A nanobody against a bacterial nucleotidyltransferase domain-containing protein

The site on this nucleotidyltransferase domain-containing protein sets exposed hydrophobic side chains from a helix beside strands and loops that carry acidic and neutral polar groups. A binder has to cover the nonpolar surface closely while giving any polar group it buries a partner to replace the displaced water. Here the binder is a nanobody (VHH), numbered sequentially along its chain, as is the target. All structures and changes in binding are computed predictions, and none has been measured.

Target sequence: MTDLSITPDDLAVCRRSAQRLREQDREAEVARRAETWRLACVAAGLLRERFDATRVVVFGSLADQERSFTRWSDVDIAAWGISPADTFRALGAVMDISDAPLVNLVDVNTCTASLLETIERDGIDV

Starting nanobody sequence: QVQLQESGGGLVQPGGSLRLSCAASGRTDGILQMSWFRQAPGKEREFVAVANWVEDSTFYADSVQGRFTVSRDDAKNTVYLQMNSLKPEDTAVYYCAILIARGPTSYAPYWGQGTQVTVSA

Structure prediction before any mutation:
């Protein structure tokens, strides 16, 4: 009876399994980032075509390449030029693009000055 | 977690006036704007007016410009819609809506249940 003993072959299997899980996690993050950028582009097109947005900026975790992008990360988008009459319709239309990740629209006519400063500093025009 | 209570609707003759109120209660920190919309039978809900809390400004749909005035009471988290020179075309259910910041990029809309305004001879 080999109680509590772990063979060299057992350790090797555990190591290979851990390595495979880490690689799968990295590949999943790349895929989530790519899909998330596609969603941002869809949102920008919708905002320009249906709501006359004059500028669209991606910010937050998607814009920061050094920041980890988890499966819980949202897509943060800011837009200029949306009429005050359209704010709620624009929010709804962008939210309908995806359930996961969520696409958050910041209509800059309604955002705080501190958030606008962050968007202008860190965002990527799309 | 935010409750909107509209009041002030009713039956009025053409040319008359009504004042609608919308009081927000619950977690009301972070108000960005409060708005009025309306929906007439068989039509889509349409924008009427908005009060922007951040820039302290107002904006109106063309169909009500000059007849309706939106105002606010910050102490009560309440927006008012003064409706003057009412026309039969103004007959609708009037909805209050609020946009609240719940996080840095998380803007949550809330809607009231509506109050009926009927303008008829």
């Amino acid at each position: 009876m080999t109680d509590l003993s772990i063979t060299p072959d057992d350790l090797a299997v555990c190591r290979r399994s851990a390595q495979r899980l880490r690689e799968q996690d990295r590949e999943a993050e790349v895929a989530r980032r790519a899909e998330t950028w596609r969603l941002a582009c869809v949102a920008a097109g919708l905002l320009r075509e249906r709501f006359d947005a004059t500028r669209v900026v991606v910010f937050g975790s998607l814009a920061d390449q050094e920041r980890s992008f988890t499966r819980w990360s949202d897509v943060d988008i800011a837009a200029w030029g949306i009429s005050p009459a359209d704010t709620f319709r624009a929010l709804g239309a962008v939210m309908d693009i995806s359930d996961a990740p969520l696409v958050n629209l910041v209509d800059v006519n309604t955002c705080t000055a501190s958030l606008l400063e962050t968007i202008e500093r860190d965002g990527i025009d799309v | 977690q935010v409750q909107l209570q509209e009041s002030g609707g009713g039956l009025v003759q053409p040319g008359g006036s009504l004042r609608l109120s919308c009081a927000a209660s619950g977690r009301t920190d972070g108000i960005l704007q409060m708005s009025w919309f309306r929906q007439a039978p068989g039509k889509e809900r349409e924008f009427v007016a908005v009060a922007n809390w951040v820039e302290d400004s107002t904006f109106y749909a063309d169909s009500v410009q000059g007849r309706f005035t939106v105002s606010r009471d910050d102490a009560k988290n309440t927006v008012y819609l003064q409706m003057n020179s009412l026309k039969p075309e103004d007959t609708a259910v009037y909805y209050c809506a609020i946009l609240i910041a719940r996080g840095p990029t998380s803007y949550a809309p809330y809607w009231g249940q509506g109050t009926q305004v009927t303008v008829s001879a």

In the starting model, nanobody F37, A97, P109 and W111 gather around target F88. CDR2 meets target P84 and N109, while CDR3 extends to target L91, V106 and D76. Each step makes one or more swaps in the nanobody and is compared with the baseline, the best design up to that point.

Step 1. A97S is predicted to weaken binding greatly, and the variant yields no reliable model of the complex. Nanobody A97, at the base of CDR3, rests its methyl group against target F88. Serine is only a little larger, but its hydroxyl needs a hydrogen-bond partner, which this aromatic setting may not supply. The starting design remains the baseline.

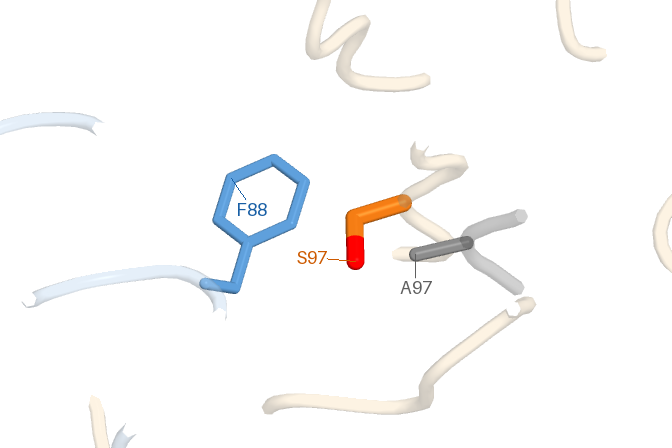
A97S beside target F88, with the old side chain in gray, the new one in orange and target residues in blue. Here and below, any dashes link polar atoms that lie close in one sampled model; only those that persist from model to model count as bonds in the text.

Step 2. V54I/I98S is predicted to strengthen binding. In CDR2, V54 only grazes target T110 and C111, whereas the longer isoleucine settles against T110. Position 98 in CDR3 makes marginal contact with target F88 as either isoleucine or serine. The fuller contact at 54 is a plausible source of the gain, but this step cannot separate the swaps. Both enter the baseline.

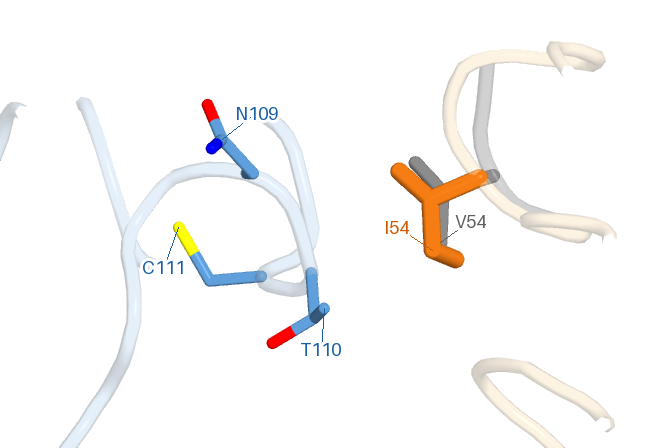
V54I with target N109, T110 and C111.

Step 3. N52R is predicted to impair binding. In CDR2, N52 hydrogen-bonds to the backbone of target N109. Arginine gives this up for contact with target P84, a hydrogen bond to T87 and a salt bridge with D107, while nanobody I54 shifts from target T110 to T112. The new interactions look attractive, but they may not repay the lost backbone bond and the cost of confining a long, charged side chain. N52 stays.

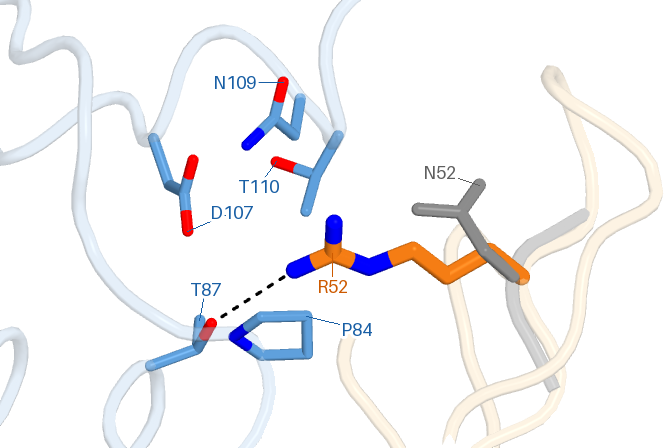
N52R among target P84, T87, D107, N109 and T110.

Step 4. For S35N/Y107L the prediction is much weaker binding, with no dependable placement of the nanobody. S35 in CDR1 lies at the edge of target F88, and Y107 in CDR3 lies against target V106 and C111. Asparagine might crowd the first spot, and leucine lacks the reach and hydroxyl of tyrosine at the second. Either could be responsible, and neither is kept.

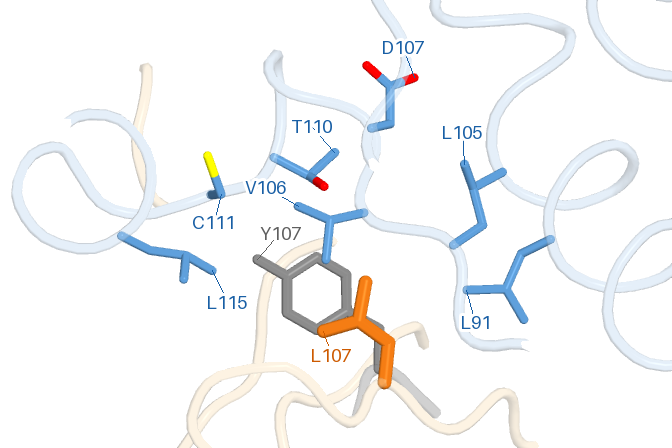
Y107L with target L91, V106, T110, C111 and neighboring residues.

Step 5. N52L is predicted to weaken binding sharply, leaving the bound arrangement uncertain. Leucine resembles asparagine in size and branching, but its side chain cannot hydrogen-bond to the backbone of target N109. Taken with step 3, this suggests that nanobody position 52 needs a polar group at the right distance, which neither a similar shape nor a longer polar chain provides. The baseline is unchanged.

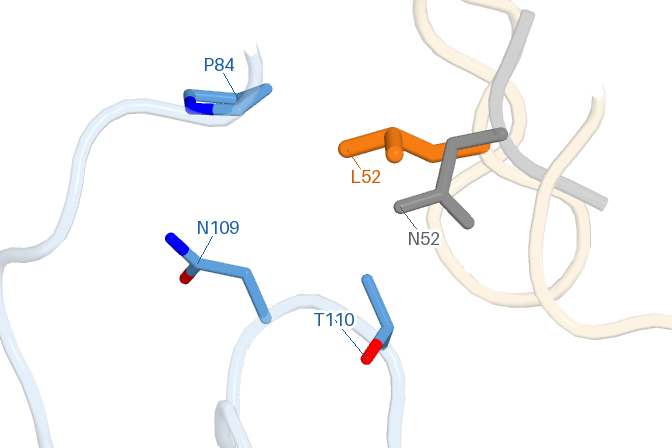
N52L near target P84, N109 and T110.

Step 6. F59E is predicted to impair binding severely, and no credible complex emerges. Nanobody F59 in CDR2 lies against target P84, a favorable type of pairing in which proline's ring hydrogens meet an aromatic ring. Glutamate would remove that surface and bring a charge next to a nonpolar residue, probably at a cost in desolvation. The swap is dropped.

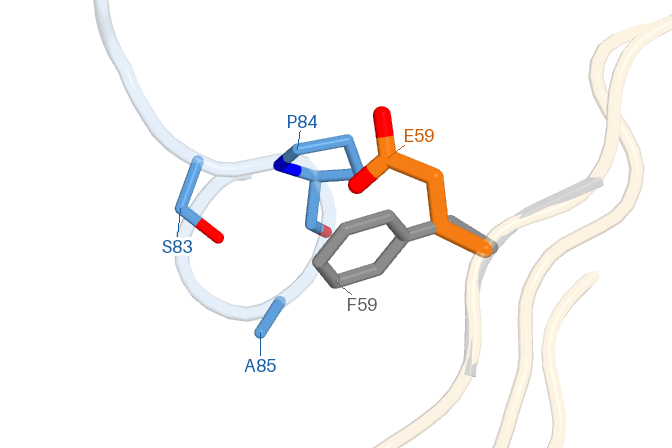
F59E, with the variant laid onto the earlier design's pose, near target S83, P84 and A85.

Step 7. With F59V, predicted binding is again much weaker. Valine still touches target P84, but elsewhere in CDR2, I54 loses its contact with target T110 and E55 loses its contact with target N109. Hydrophobic character alone therefore seems insufficient, and the larger ring may help seat the whole loop. Nanobody F59 is retained.

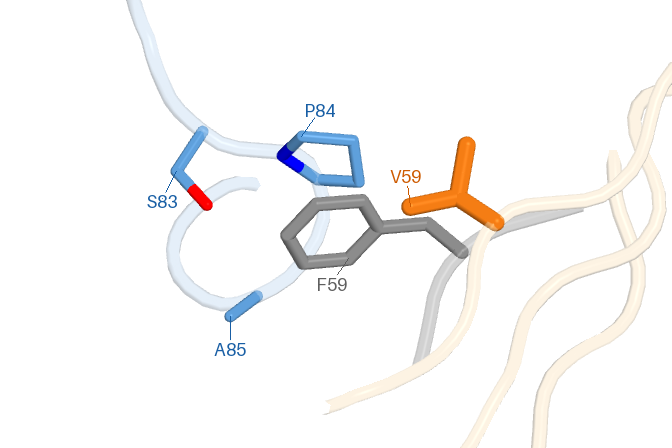
F59V beside target S83, P84 and A85.

Step 8. F59L is also predicted to weaken binding greatly. Leucine is closer to phenylalanine in size and keeps the contact with target P84, yet nanobody I54 and E55 again come away from target T110 and N109. The shared pattern suggests that the broad, flat ring supports CDR2 in a way these branched side chains do not. The baseline holds.

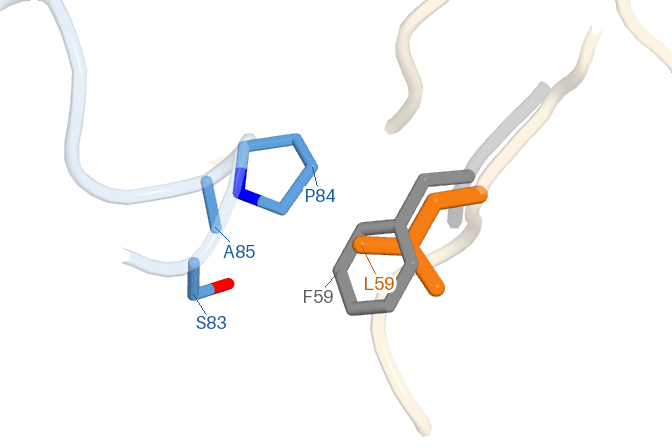
F59L beside target S83, P84 and A85.

Step 9. V50A/Y107W is predicted to impair binding heavily, and the nanobody cannot be placed with confidence. V50 in CDR2 only brushes target P84, while Y107 covers target V106 and C111. Alanine could leave a gap beneath CDR2, or tryptophan could be too bulky for the space tyrosine occupies. The pairing leaves the cause open, and both swaps are discarded.

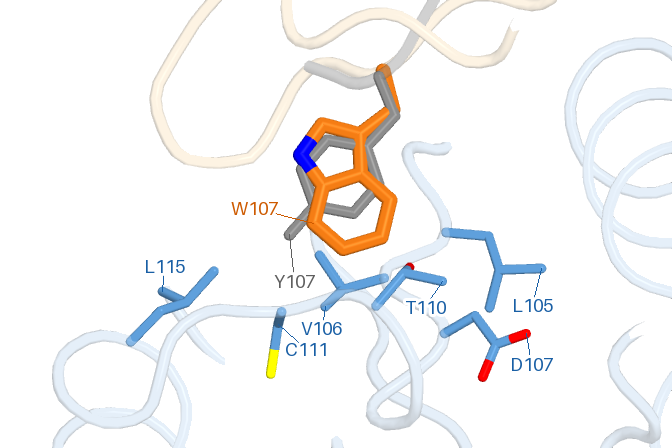
Y107W with target V106, T110, C111 and neighboring residues.

Step 10. Y107R is predicted to improve binding. Arginine keeps tyrosine's contact with target V106, trades C111 for L91 and adds a hydrogen bond to the backbone of T110. Nearby, nanobody P109 gains contact with target L91, while nanobody L99 loses contact with target L91 and T110. Arginine plausibly suits this mixed surface because its methylene chain can lie along nonpolar groups while its tip donates a hydrogen bond. R107 joins the baseline.

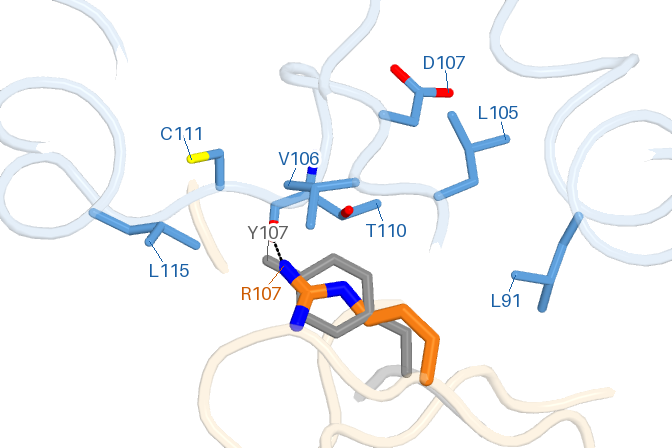
Y107R with target L91, V106, T110, C111 and neighboring residues.

Step 11. S98I, which restores the original residue, leaves predicted binding essentially unchanged. Both side chains make only glancing contact with target F88. Nanobody R107 picks up a further hydrogen bond to target T110, without an evident benefit. This indifference at position 98 points to V54I as the useful swap in step 2, although the background now differs. The baseline keeps S98.

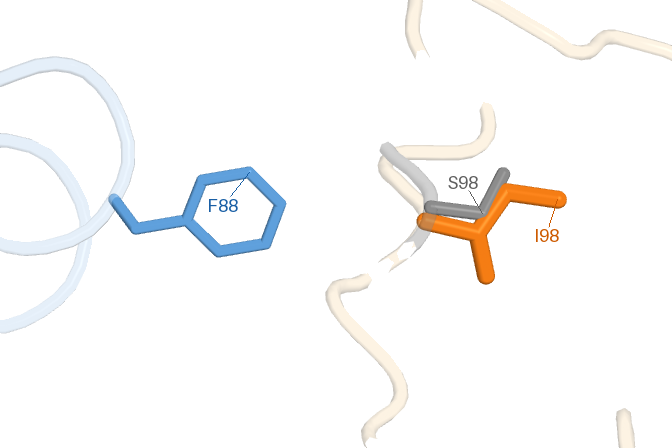
S98I near target F88.

Step 12. S35K/N52S is predicted to weaken binding markedly and gives no trustworthy bound structure. Lysine would put a long, charged side chain where nanobody S35 just reaches target F88. Serine at 52 remains polar but may be too short to reproduce asparagine's bond to the backbone of target N109. Their separate effects are unknown, and neither is carried forward.

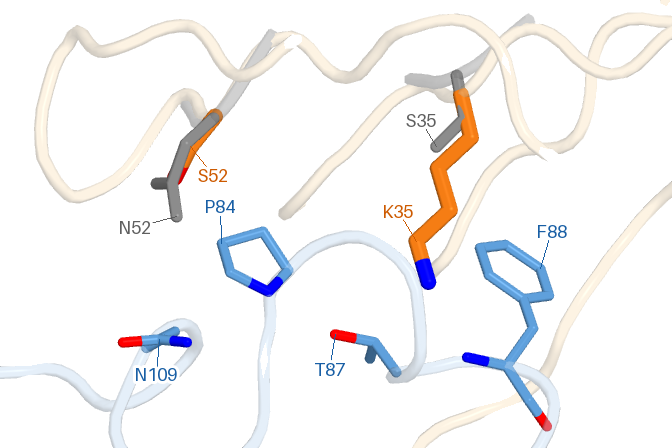
S35K/N52S, with the variant laid onto the earlier design's pose, near target P84, T87, F88 and N109.

Step 13. R107L is predicted to impair binding greatly, with no well-defined complex. Leucine could in principle touch target L91 and V106 as arginine does, but its side chain cannot hydrogen-bond to the backbone of T110. Tyrosine held a pose without that bond, so leucine's shorter reach may matter too. Leucine at 107 would also be enough to account for step 4, leaving the effect of S35N unresolved. R107 stays.

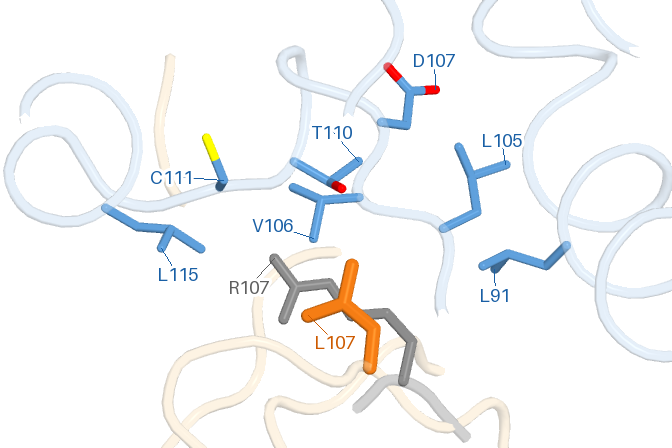
R107L with target L91, V106, T110 and neighboring residues.

Step 14. Q33W brings a large predicted weakening of binding, and the position of the nanobody becomes uncertain. Q33 in CDR1 makes light contact with target T87, F88 and T110. Such contact need not mean spare room: a rigid indole may not fit among these residues, and it also removes glutamine's amide. The swap is rejected.

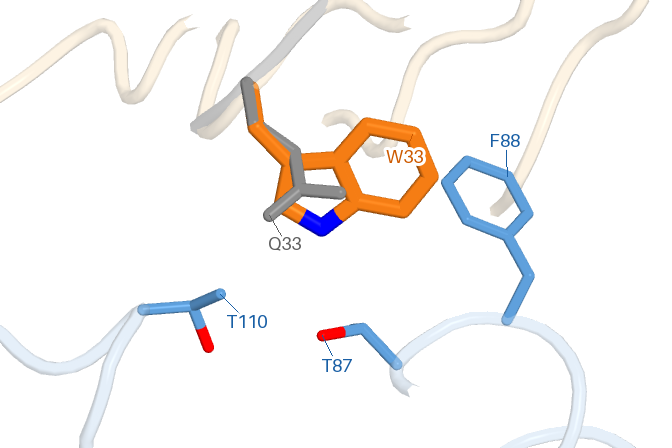
Q33W, with the variant laid onto the earlier design's pose, near target T87, F88 and T110.

Step 15. L99I is predicted to strengthen binding. In the baseline, this CDR3 leucine rests against target F88, whereas isoleucine engages T87, F88 and L91. Elsewhere, nanobody F37 gains contact with target R89, V50 with target P84, and nanobody F59 with target A85. The two side chains are isomers, so the gain probably comes from shape, with branching nearer the backbone letting the nanobody sit more closely on the helix. I99 enters the baseline.

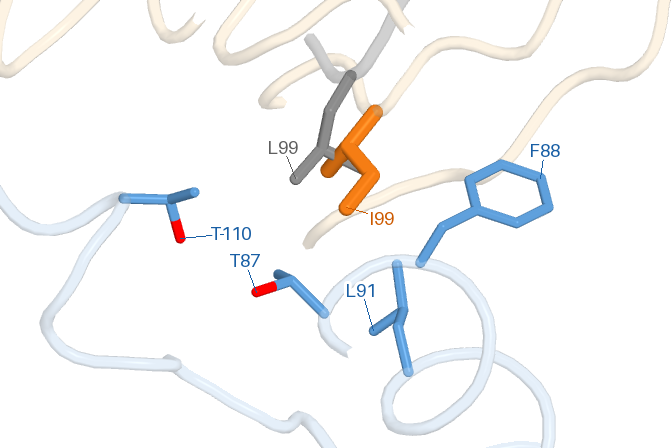
L99I with target T87, F88, L91 and T110.

Step 16. T105N makes no appreciable difference to predicted binding. Like threonine, asparagine at this CDR3 position touches target F59 and D76 and hydrogen-bonds to D76. It loses the contact with target V106, while nanobody E55 regains contact with target N109. Either small polar residue appears able to satisfy the aspartate. The baseline keeps T105.

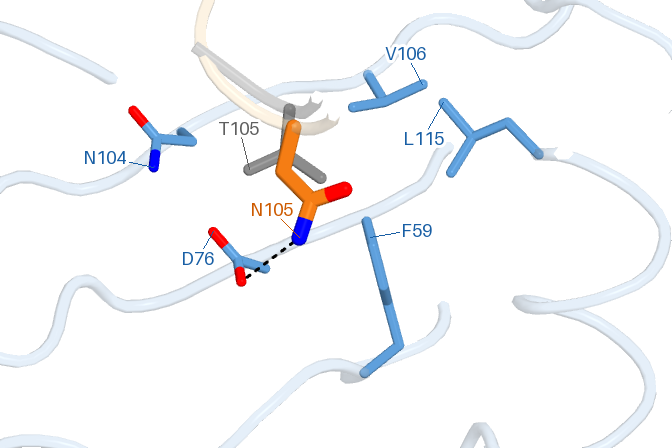
T105N with target F59, D76, V106 and neighboring residues.

Step 17. F59L/R107Q is predicted to weaken binding. Leucine preserves the contacts of nanobody F59 with target P84 and A85. Glutamine keeps the contact with target V106 and the hydrogen bonds to T110 that R107 makes in this baseline, but it no longer reaches L91. Nanobody T105 also loses its hydrogen bond to target D76 and its contacts with D76 and V106. Since F59L alone was unfavorable in step 8, the decline cannot be assigned to glutamine. Neither swap is kept.

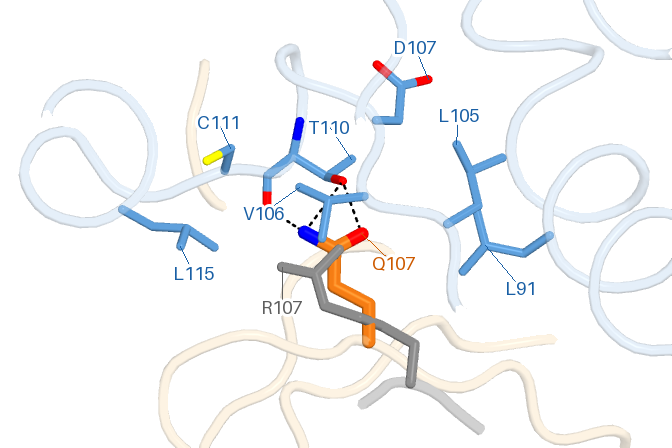
R107Q with target L91, V106, T110 and neighboring residues.

The best design overall is the baseline set in step 15, which carries V54I/I98S/L99I/Y107R. It is predicted to bind much more strongly than the starting nanobody, and its interface is modelled with confidence.

Final nanobody sequence: QVQLQESGGGLVQPGGSLRLSCAASGRTDGILQMSWFRQAPGKEREFVAVANWIEDSTFYADSVQGRFTVSRDDAKNTVYLQMNSLKPEDTAVYYCASIIARGPTSRAPYWGQGTQVTVSA

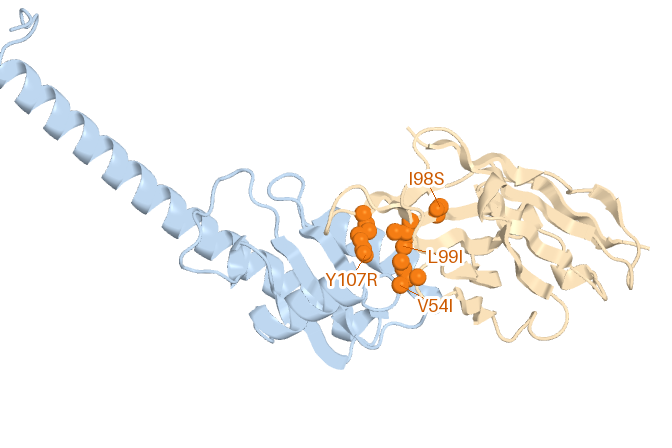
The whole final complex, with the target in pale blue, the nanobody in pale orange and side chains that differ from the start as orange spheres.

For this target, the predictions favor a close-fitting nonpolar cover over the helix that bears F88 and L91. Nanobody F37, A97, I99, P109 and W111 surround target F88, with alanine preferred to serine at 97 and isoleucine to leucine at 99. At the start of that helix, target P84 and A85 are best met by an aromatic ring at nanobody position 59, flanked by V50 and F47.

Along the neighboring strands and loops, the predictions favor well-placed hydrogen bonds. Asparagine at nanobody position 52 serves the backbone of target N109, and arginine at 107 combines bonding to target T110 with contact along L91 and V106. Isoleucine at 54 probably helps by covering target T110. Position 105 accepts threonine or asparagine as a partner for target D76, and position 98 accepts serine or isoleucine.

The changes to avoid, on these predictions, are a hydroxyl at nanobody position 97, glutamate or a smaller aliphatic residue at 59, leucine at 52 or 107, and tryptophan at 33. Arginine at 52 is also disfavored, even though it forms a salt bridge. Swaps at 35 and 50, and tryptophan or glutamine at 107, appear only in unfavorable pairs, so their individual effects remain open.